Biochemist: The target is a DUF2442 domain-containing protein from Desulfobacter, or possibly one domain of it: MCANAITAKNRTSFVEPPITPCMPWRIQQLKVLPDYRLFVRFLDGVEGYVNMKQFLFSDRAGIFAKLRDLETFSRATLVYGAVTWPEELDLAPDAMYEQIKASGQWNLDG

The starting binder is an antibody Fv, numbered sequentially along each chain: VH: QVQLVQSGAEVRKPGASVKVSCKASGDTFTQYSISWVRQAPGQGLEWMGSIFASIGHPAYAQKFQGRVTITADESTSTAYMELSSLRSEDTAIYYCARRLPFLYHFDSWGKGTLVTVSS VL: DIQMTQSPSTLSASIGDRVTITCRASEGIRYRLAWYQQKPGKAPKLLIYKAKRLESGAPSRFSGSGSGTDFTLTISSLQPDDFATYYCQQNLNGPVTFGGGTKLEIK

This is the structural model for those sequences.
């Protein structure tokens, strides 16, 4: 189970995000905000914003281009601690965690 | 399509260090992760660590913590892996592999860099 | 860490055979599993992502199935070009981990 690995190996886990199998990047709370933004809080208390507008309206959005529709965007939920939209469209949370930890936000670029 | 170009083969003696490079080119994504994955002769794939190029914060497998340093130079789109205190068991092919930060898999691999550690 | 147990470690099969390779995760990873093919002297190459989606350019005889903890790679009719080692991989929780590999040998 993941709690023991954190306790035994990472005495600095509250000072810096640990490299921990217990998934500091598992999202606990998600709020959909206006203008293609999300607020997320992770299990270790790290929190911040994801700004997706630039990425979604770029020519590199790919399968994420369907999220340009705000109704579809607003259907974001948490599945296994990751932001997920219908049809299994999800964001890997590890990069999100690291970006938010570093600067309070993750601005996806296109 | 992205291409990952790795530096050439290296030969080192035990106790030395080696630094391998991985340059990304061929698409316009600026946010990506580079992982380093090694494969000793006849063995499987072993993840060593990764770095998110845009923020420069590495993550390391516990086995390599303290011996490996992964860095990135965003201006040249190049990641580096340095492994210190080399042993004969570190003889392996060292691959770099790219993941876009919103994906769960590696979408591109370098051709590998053979590092041979022998006395 | 999520451990990936791959079986069998070695498999011998004839051209035309249906081949099945399995991968088990030590905890649920839903559909976030990839399969790679590696030929001798070459880098791994992505075949399947999200457990069942075929990568562009991969032969249609390859398919993936499963979710949660139990996953399967299937080759519907084995071809000579399929001689390789196959690895599963997860990147959901904790460090990236690979299965131990399945070496496919053609009889």
């Amino acid at each position: 189970m993941c709690a023991n690995a954190i306790t035994a190996k990472n005495r600095t886990s509250f000072v810096e995000p640990p490299i921990t199998p217990c998934m500091p990047w598992r999202i606990q709370q998600l709020k959909v905000l206006p203008d293609y933004r999300l607020f997320v809080r992770f299990l270790d208390g790290v929190e911040g914003y994801v700004n997706m507008k630039q990425f979604l309206f770029s020519d590199r959005a790919g399968i994420f281009a369907k999220l340009r529709d705000l109704e579809t965007f607003s259907r974001a939920t948490l599945v296994y601690g990751a932001v997920t939209w219908p049809e299994e469209l999800d964001l890997a949370p590890d990069a999100m965690y690291e970006q938010i930890k570093a600067s309070g936000q993750w601005n996806l670029d296109g | 399509q992205v291409q990952l170009v790795q530096s050439g083969a290296e030969v080192r003696k035990p106790g030395a260090s080696v630094k391998v490079s991985c340059k990304a080119s061929g698409d316009t994504f600026t946010q990506y992760s580079i992982s380093w994955v090694r494969q000793a002769p006849g063995q499987g794939l072993e993840w060593m660590g990764s770095i998110f190029a845009s923020i420069g914060h590495p993550a390391y497998a516990q086995k390599f913590q303290g011996r490996v340093t992964i860095t990135a130079d965003e201006s040249t789109s190049t990641a580096y892996m340095e492994l210190s205190s080399l042993r004969s068991e570190d003889t392996a092919i060292y691959y770099c592999a790219r993941r876009l930060p919103f994906l769960y898999h590696f979408d591109s691999w370098g051709k590998g860099t053979l590092v041979t550690v022998s006395s | 860490d999520i451990q990936m147990t791959q079986s069998p470690s070695t498999l011998s099969a004839s051209i035309g055979d249906r081949v099945t390779i399995t991968c088990r995760a030590s905890e649920g990873i839903r559909y976030r599993l990839a399969w790679y093919q590696q030929k001798p002297g070459k880098a791994p190459k992505l075949l399947i992502y999200k457990a069942k989606r075929l990568e562009s350019g991969a032969p249609s005889r390859f398919s993936g199935s499963g979710s949660g903890t139990d996953f399967t790679l299937t080759i519907s009719s084995l071809q000579p070009d399929d001689f390789a080692t196959y690895y599963c991989q997860q990147n959901l929780n904790g460090p990236v981990t690979f299965g131990g590999g399945t070496k496919l040998e053609i009889k």

How does it sit?

Structural biologist: CDR-H3 meets a largely hydrophobic patch. VH F102 rests against target F55 and F64, VH P101 against W106, and VH Y104 along D90, L91 and A92, while VH R99 forms a salt bridge with D94. CDR-H1 reaches target R60 and D109, and CDR-H2 covers A95, E98 and Q99. VL Y31 and R32 converge on target D90. These structures and all the binding effects are computed, so however reasonable they sound, none is a measurement.

Biochemist: Take VH Q31N, H57Y and P58A together. Q31 hydrogen-bonds to target W106 and the N107 backbone and touches D109, H57 grazes E98, and P58 has no steady contact. Would you estimate that binding improves, suffers or holds?

Structural biologist: It likely suffers. The variant has no reliably modelled pose, so its contacts offer no explanation and no single change can be blamed. The parent sequence stays.

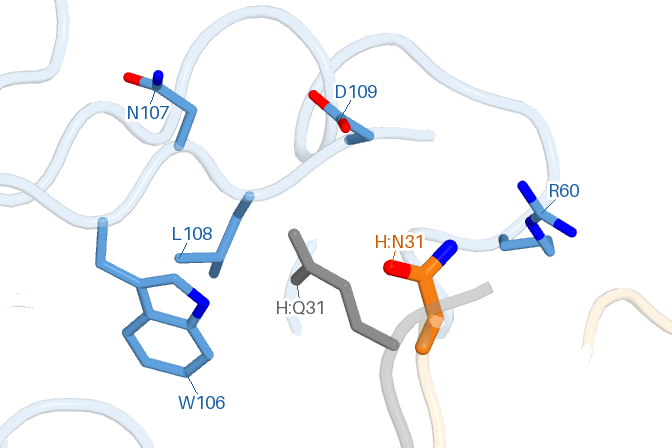
VH Q31N near target R60, W106, N107 and D109, with the old side chain gray, the new one orange and target residues blue. Here and below, any dashes link polar atoms that lie close in one sampled model; the text follows the consensus of the predictions, so the two can differ.

Biochemist: Now VH Q31N comes with VH L103M and Y104F. L103 only brushes target A92, while Y104 lies along D90 to A92, hydrogen-bonding to D90 and the L91 backbone. Does this variant hold the target more tightly?

Structural biologist: Yes, according to the prediction, and it becomes the parent sequence. M103 reaches target F64, and F104 lies along D90 through P93 without the hydrogen bonds. N31 just grazes D109, and VH T30 loses its bond there. Better hydrophobic contact may outweigh the polar losses, though the credit belongs to the changes as a group.

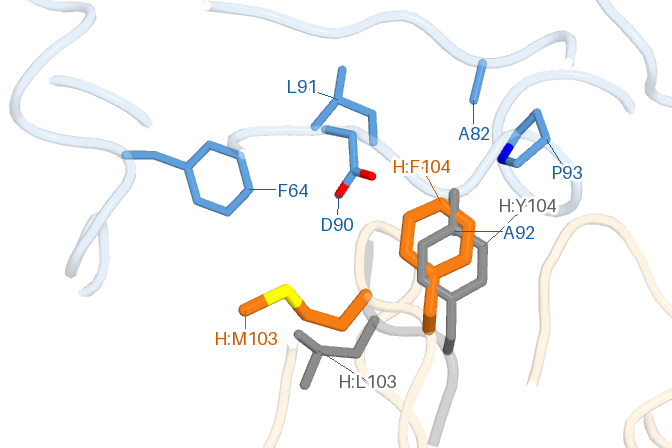
VH Y104F and L103M beside target F64 and D90 through P93.

Biochemist: VH A59, in CDR-H2, hardly reaches target M23 and W25. Is A59Q expected to enhance or reduce affinity?

Structural biologist: It is expected to do neither, so A59 stays. Glutamine does reach W25, but that contact may only offset the cost of restraining a flexible side chain.

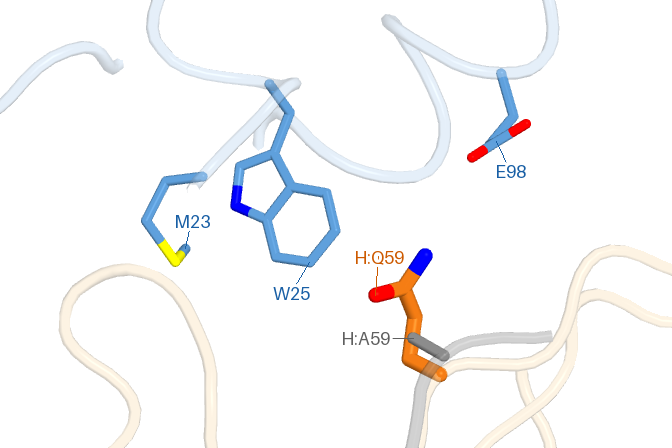
VH A59Q with target M23, W25 and E98.

Biochemist: VH F104 spans target D90 through P93. Would F104L be a step backward?

Structural biologist: Yes, predicted binding worsens greatly, and F104 stays. Leucine keeps only A92. VH F102 also loses its backbone hydrogen bond to A92, and VL Y31 and K50 lose packing against D90 and I63. Hydrophobicity alone seems insufficient: the broad, flat ring probably both covers this stretch and supports neighbouring contacts.

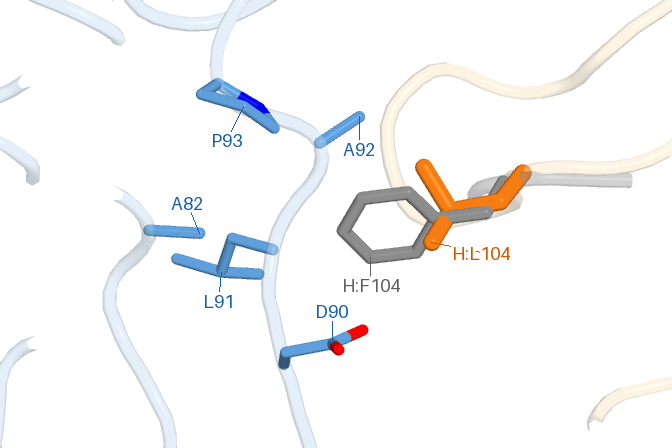
VH F104L beside target A82 and D90 through P93.

Biochemist: VL L92, in CDR-L3, leans against target Y80. Any binding penalty from L92Q?

Structural biologist: None; the prediction is a bonus, and Q92 joins the parent sequence. It still lies against Y80, and VL R53 gains a salt bridge with target E88. Glutamine may suit this spot because it can touch the ring while offering a polar tip to water or nearby backbone.

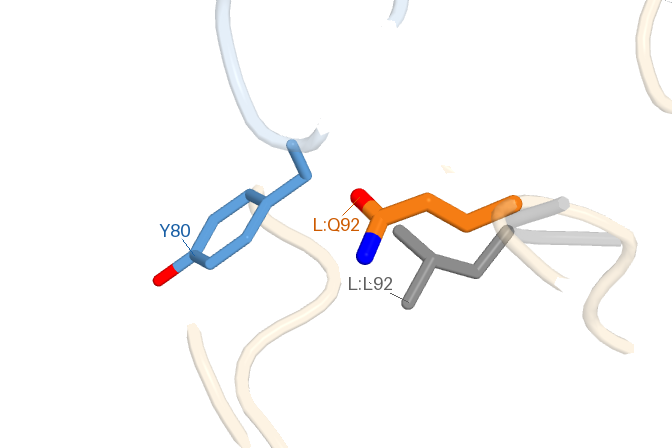
VL L92Q next to target Y80.

Biochemist: VH P101 sits against target W106. What happens to binding in the P101N variant?

Structural biologist: It likely stays put, and P101 is kept. Asparagine touches both W106 and A95, and VH F52 gains contact with D94 and E98, while VH H57 loses its packing on E98. Proline's rigidity appears dispensable here.

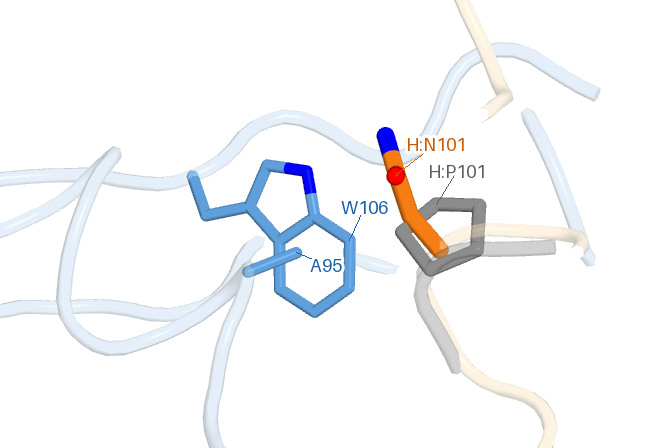
VH P101N with target A95 and W106.

Biochemist: VL R30, in CDR-L1, lies across target V79 and Y80. What is your estimate for R30A: better, worse or unchanged?

Structural biologist: Binding likely improves, so A30 enters the parent sequence. Alanine keeps Y80 but gives up V79, and VH H57 loses packing on E98. Those losses don't explain a gain. Perhaps a long, charged side chain costs more to confine beside these uncharged residues than it returns.

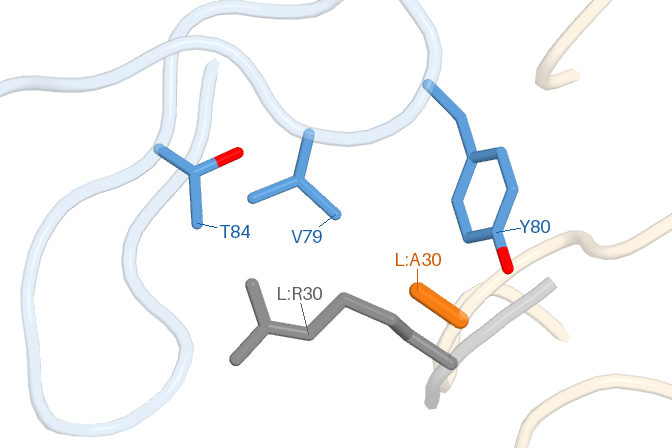
VL R30A near target V79, Y80 and T84.

Biochemist: In this parent sequence, VH H57 hydrogen-bonds to target E98. Does H57Y on its own tighten the hold?

Structural biologist: Seemingly not; the modelled grip stays similar, and H57 remains. Tyrosine rests against E98, apparently an even trade for the hydrogen bond. That hints that the first variant's trouble lay in VH P58A or the combination, although the background differs.

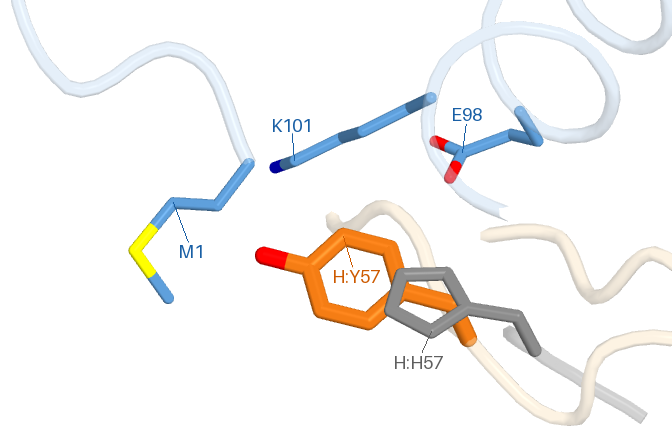
VH H57Y with target M1, E98 and K101.

Biochemist: Consider VH I55V and F104H with VL N91Y. I55 contacts target E98 and Q99, F104 covers D90 through P93, and N91 has no consistent contact. Enhancing or reducing?

Structural biologist: The set is expected to reduce affinity sharply, and the parent sequence stands. No dependable pose emerges. A smaller, more polar ring at VH 104 is a suspect, given the leucine result, but either other change could contribute.

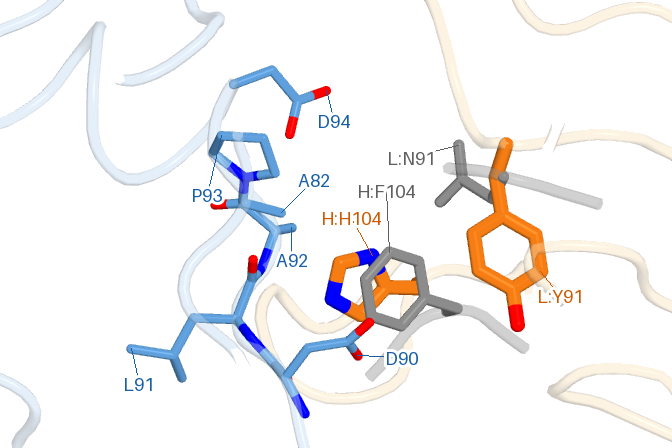
VH F104H and VL N91Y with target A82 and D90 through D94.

Biochemist: VL R32 forms a salt bridge with target D90 and hydrogen-bonds to T84 and the V79 backbone. Is R32A a step backward?

Structural biologist: Yes, a long one in predicted binding, so R32 stays. Alanine makes no lasting contact, and VL Y31 loses its own hydrogen bond to D90. Some packing appears elsewhere and some disappears, but the arginine's polar network seems to be the decisive loss.

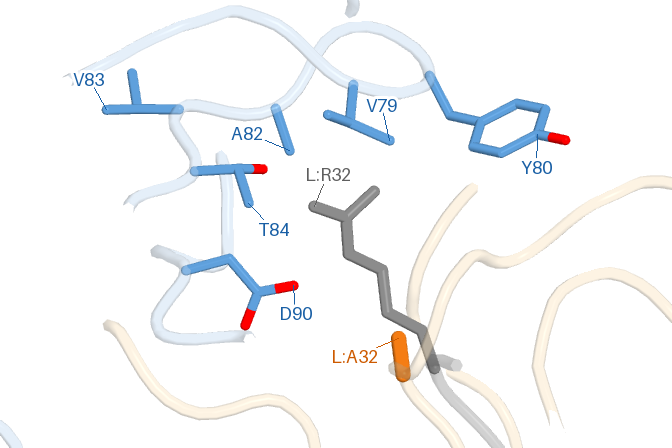
VL R32A near target V79, Y80, T84 and D90.

Biochemist: Starting from that same arginine, with its bonds to target V79, T84 and D90, is there any penalty from VL R32K?

Structural biologist: Yes, a heavy predicted penalty, and arginine is again retained. Lysine only skims V79, Y80, A82 and D90, and the salt bridge from VL R53 to E88 goes. Positive charge is apparently not enough. The site probably needs the flat guanidinium group, which donates hydrogen bonds in several directions at once.

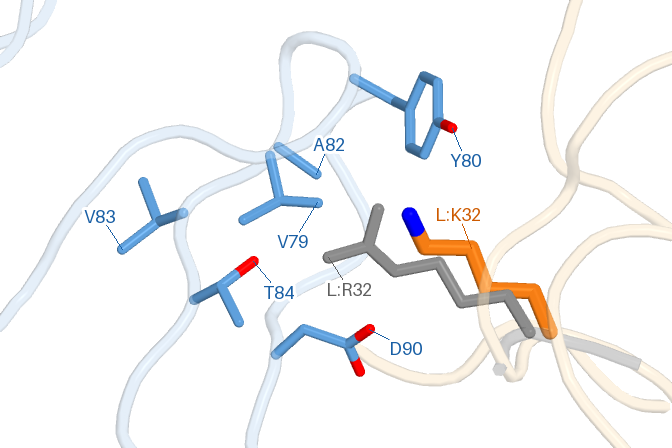
VL R32K near target V79, Y80, A82, T84 and D90.

Biochemist: VL G94, in CDR-L3, makes only glancing contact with target M23 and W25. What happens to binding with G94A?

Structural biologist: It likely goes up, and A94 joins the parent sequence. Its own contacts remain just as faint. Elsewhere, VH H57, VH M103 and VL K50 gain packing on target E98, F64 and I63 respectively, while VH W47 leaves M23 and VL R53 loses E88. Alanine may steady the loop by restricting its backbone, though the contacts don't establish that.

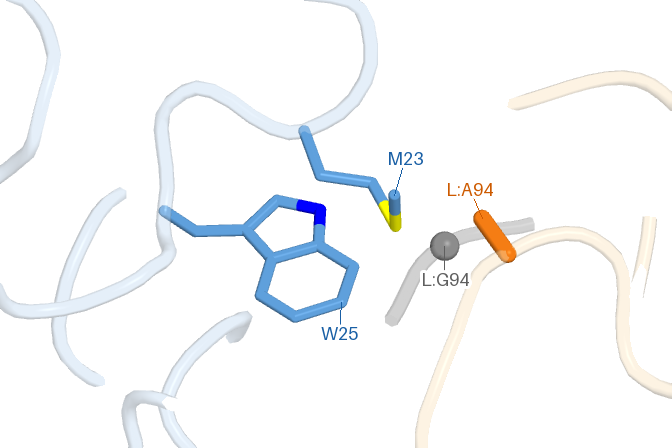
VL G94A beside target M23 and W25.

Biochemist: VH F29, in CDR-H1, rests on target R60. Do you estimate that F29W improves, impairs or maintains binding?

Structural biologist: It likely maintains it, so F29 stays. Tryptophan adds target F55 and D109, and VH F102 reaches L108, while VH H57 loses packing on E98. Either ring can lie against the arginine, and the extra reach seems to earn little.

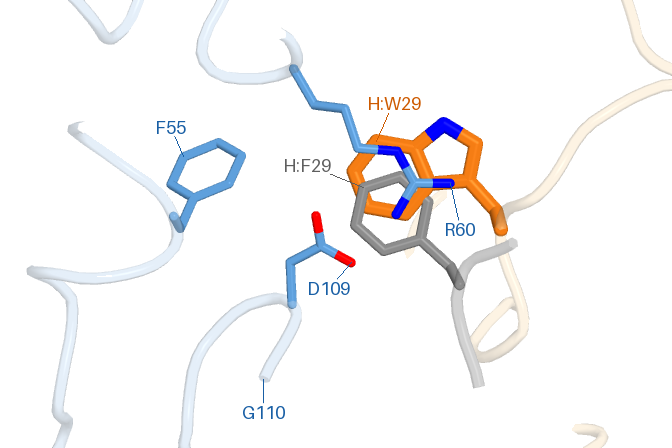
VH F29W with target F55, R60, D109 and G110.

Biochemist: VH I55 sits against target E98 and Q99. Does the I55Y variant grip more tightly?

Structural biologist: Seemingly not; the computed grip is much the same, and I55 is kept. Tyrosine touches the same residues, and VH H57 again loses packing on E98. This polar helix face probably offers no pocket to reward a larger side chain.

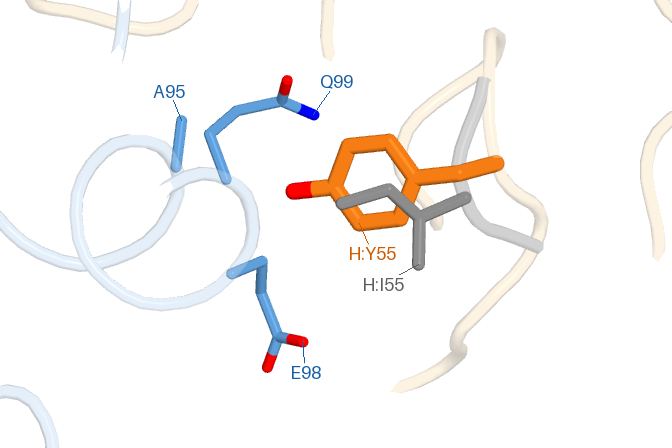
VH I55Y beside target A95, E98 and Q99.

Biochemist: Take VH F102W with VL K50F and Q92F. F102 contacts target F55, F64 and L91, with a backbone hydrogen bond to A92. K50 touches I63, bonds to the E88 backbone and forms a salt bridge with D90. Q92 lies against Y80 and bonds to its backbone. Should affinity rise or fall?

Structural biologist: It is expected to fall steeply, so the parent sequence stands. W102 keeps F55, F64 and the A92 bond, trading L91 for W106 and L108, and VL A94 settles against W25. The new phenylalanines keep I63 and Y80 but lose the polar bonds. Those losses are a plausible cause, though the tryptophan can't be cleared.

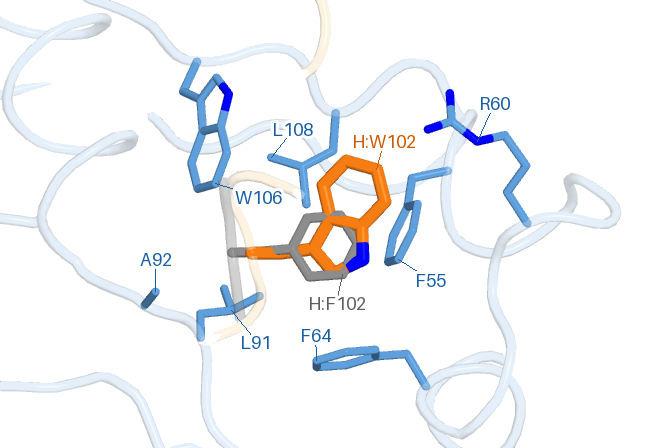
VH F102W among target F55, F64, L91, A92, W106 and L108.

Biochemist: Which design comes out best overall?

Structural biologist: The one carrying VH Q31N, L103M and Y104F with VL R30A, L92Q and G94A. It is predicted to bind far better than the start, with a confidently modelled interface: VH: QVQLVQSGAEVRKPGASVKVSCKASGDTFTNYSISWVRQAPGQGLEWMGSIFASIGHPAYAQKFQGRVTITADESTSTAYMELSSLRSEDTAIYYCARRLPFMFHFDSWGKGTLVTVSS VL: DIQMTQSPSTLSASIGDRVTITCRASEGIAYRLAWYQQKPGKAPKLLIYKAKRLESGAPSRFSGSGSGTDFTLTISSLQPDDFATYYCQQNQNAPVTFGGGTKLEIK

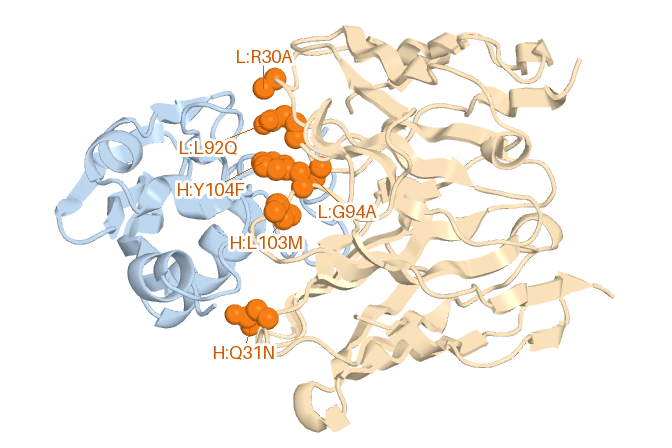
The final complex, with the target pale blue, the binder pale orange and side chains that differ from the start as orange spheres.

Biochemist: So what does this target want from a binder?

Structural biologist: The predictions favor a hydrophobic CDR-H3 beside a precise polar network. VH F102 and M103 cover the patch around target F64, and VH 104 does best with phenylalanine along D90 through P93. Target D90 calls for arginine at VL 32, supported by VL Y31 and K50, while VH R99 pairs with D94. Near target Y80, the models prefer a small residue at VL 30 and glutamine at VL 92, with alanine over glycine at VL 94.

The single changes at VH 29, 55, 57, 59 and 101 make little predicted difference, even when they add contact. The predictions argue against shrinking VH F104 or replacing VL R32, even with lysine, and, less certainly, against trading the polar bonds of VL K50 and Q92 for aromatic bulk.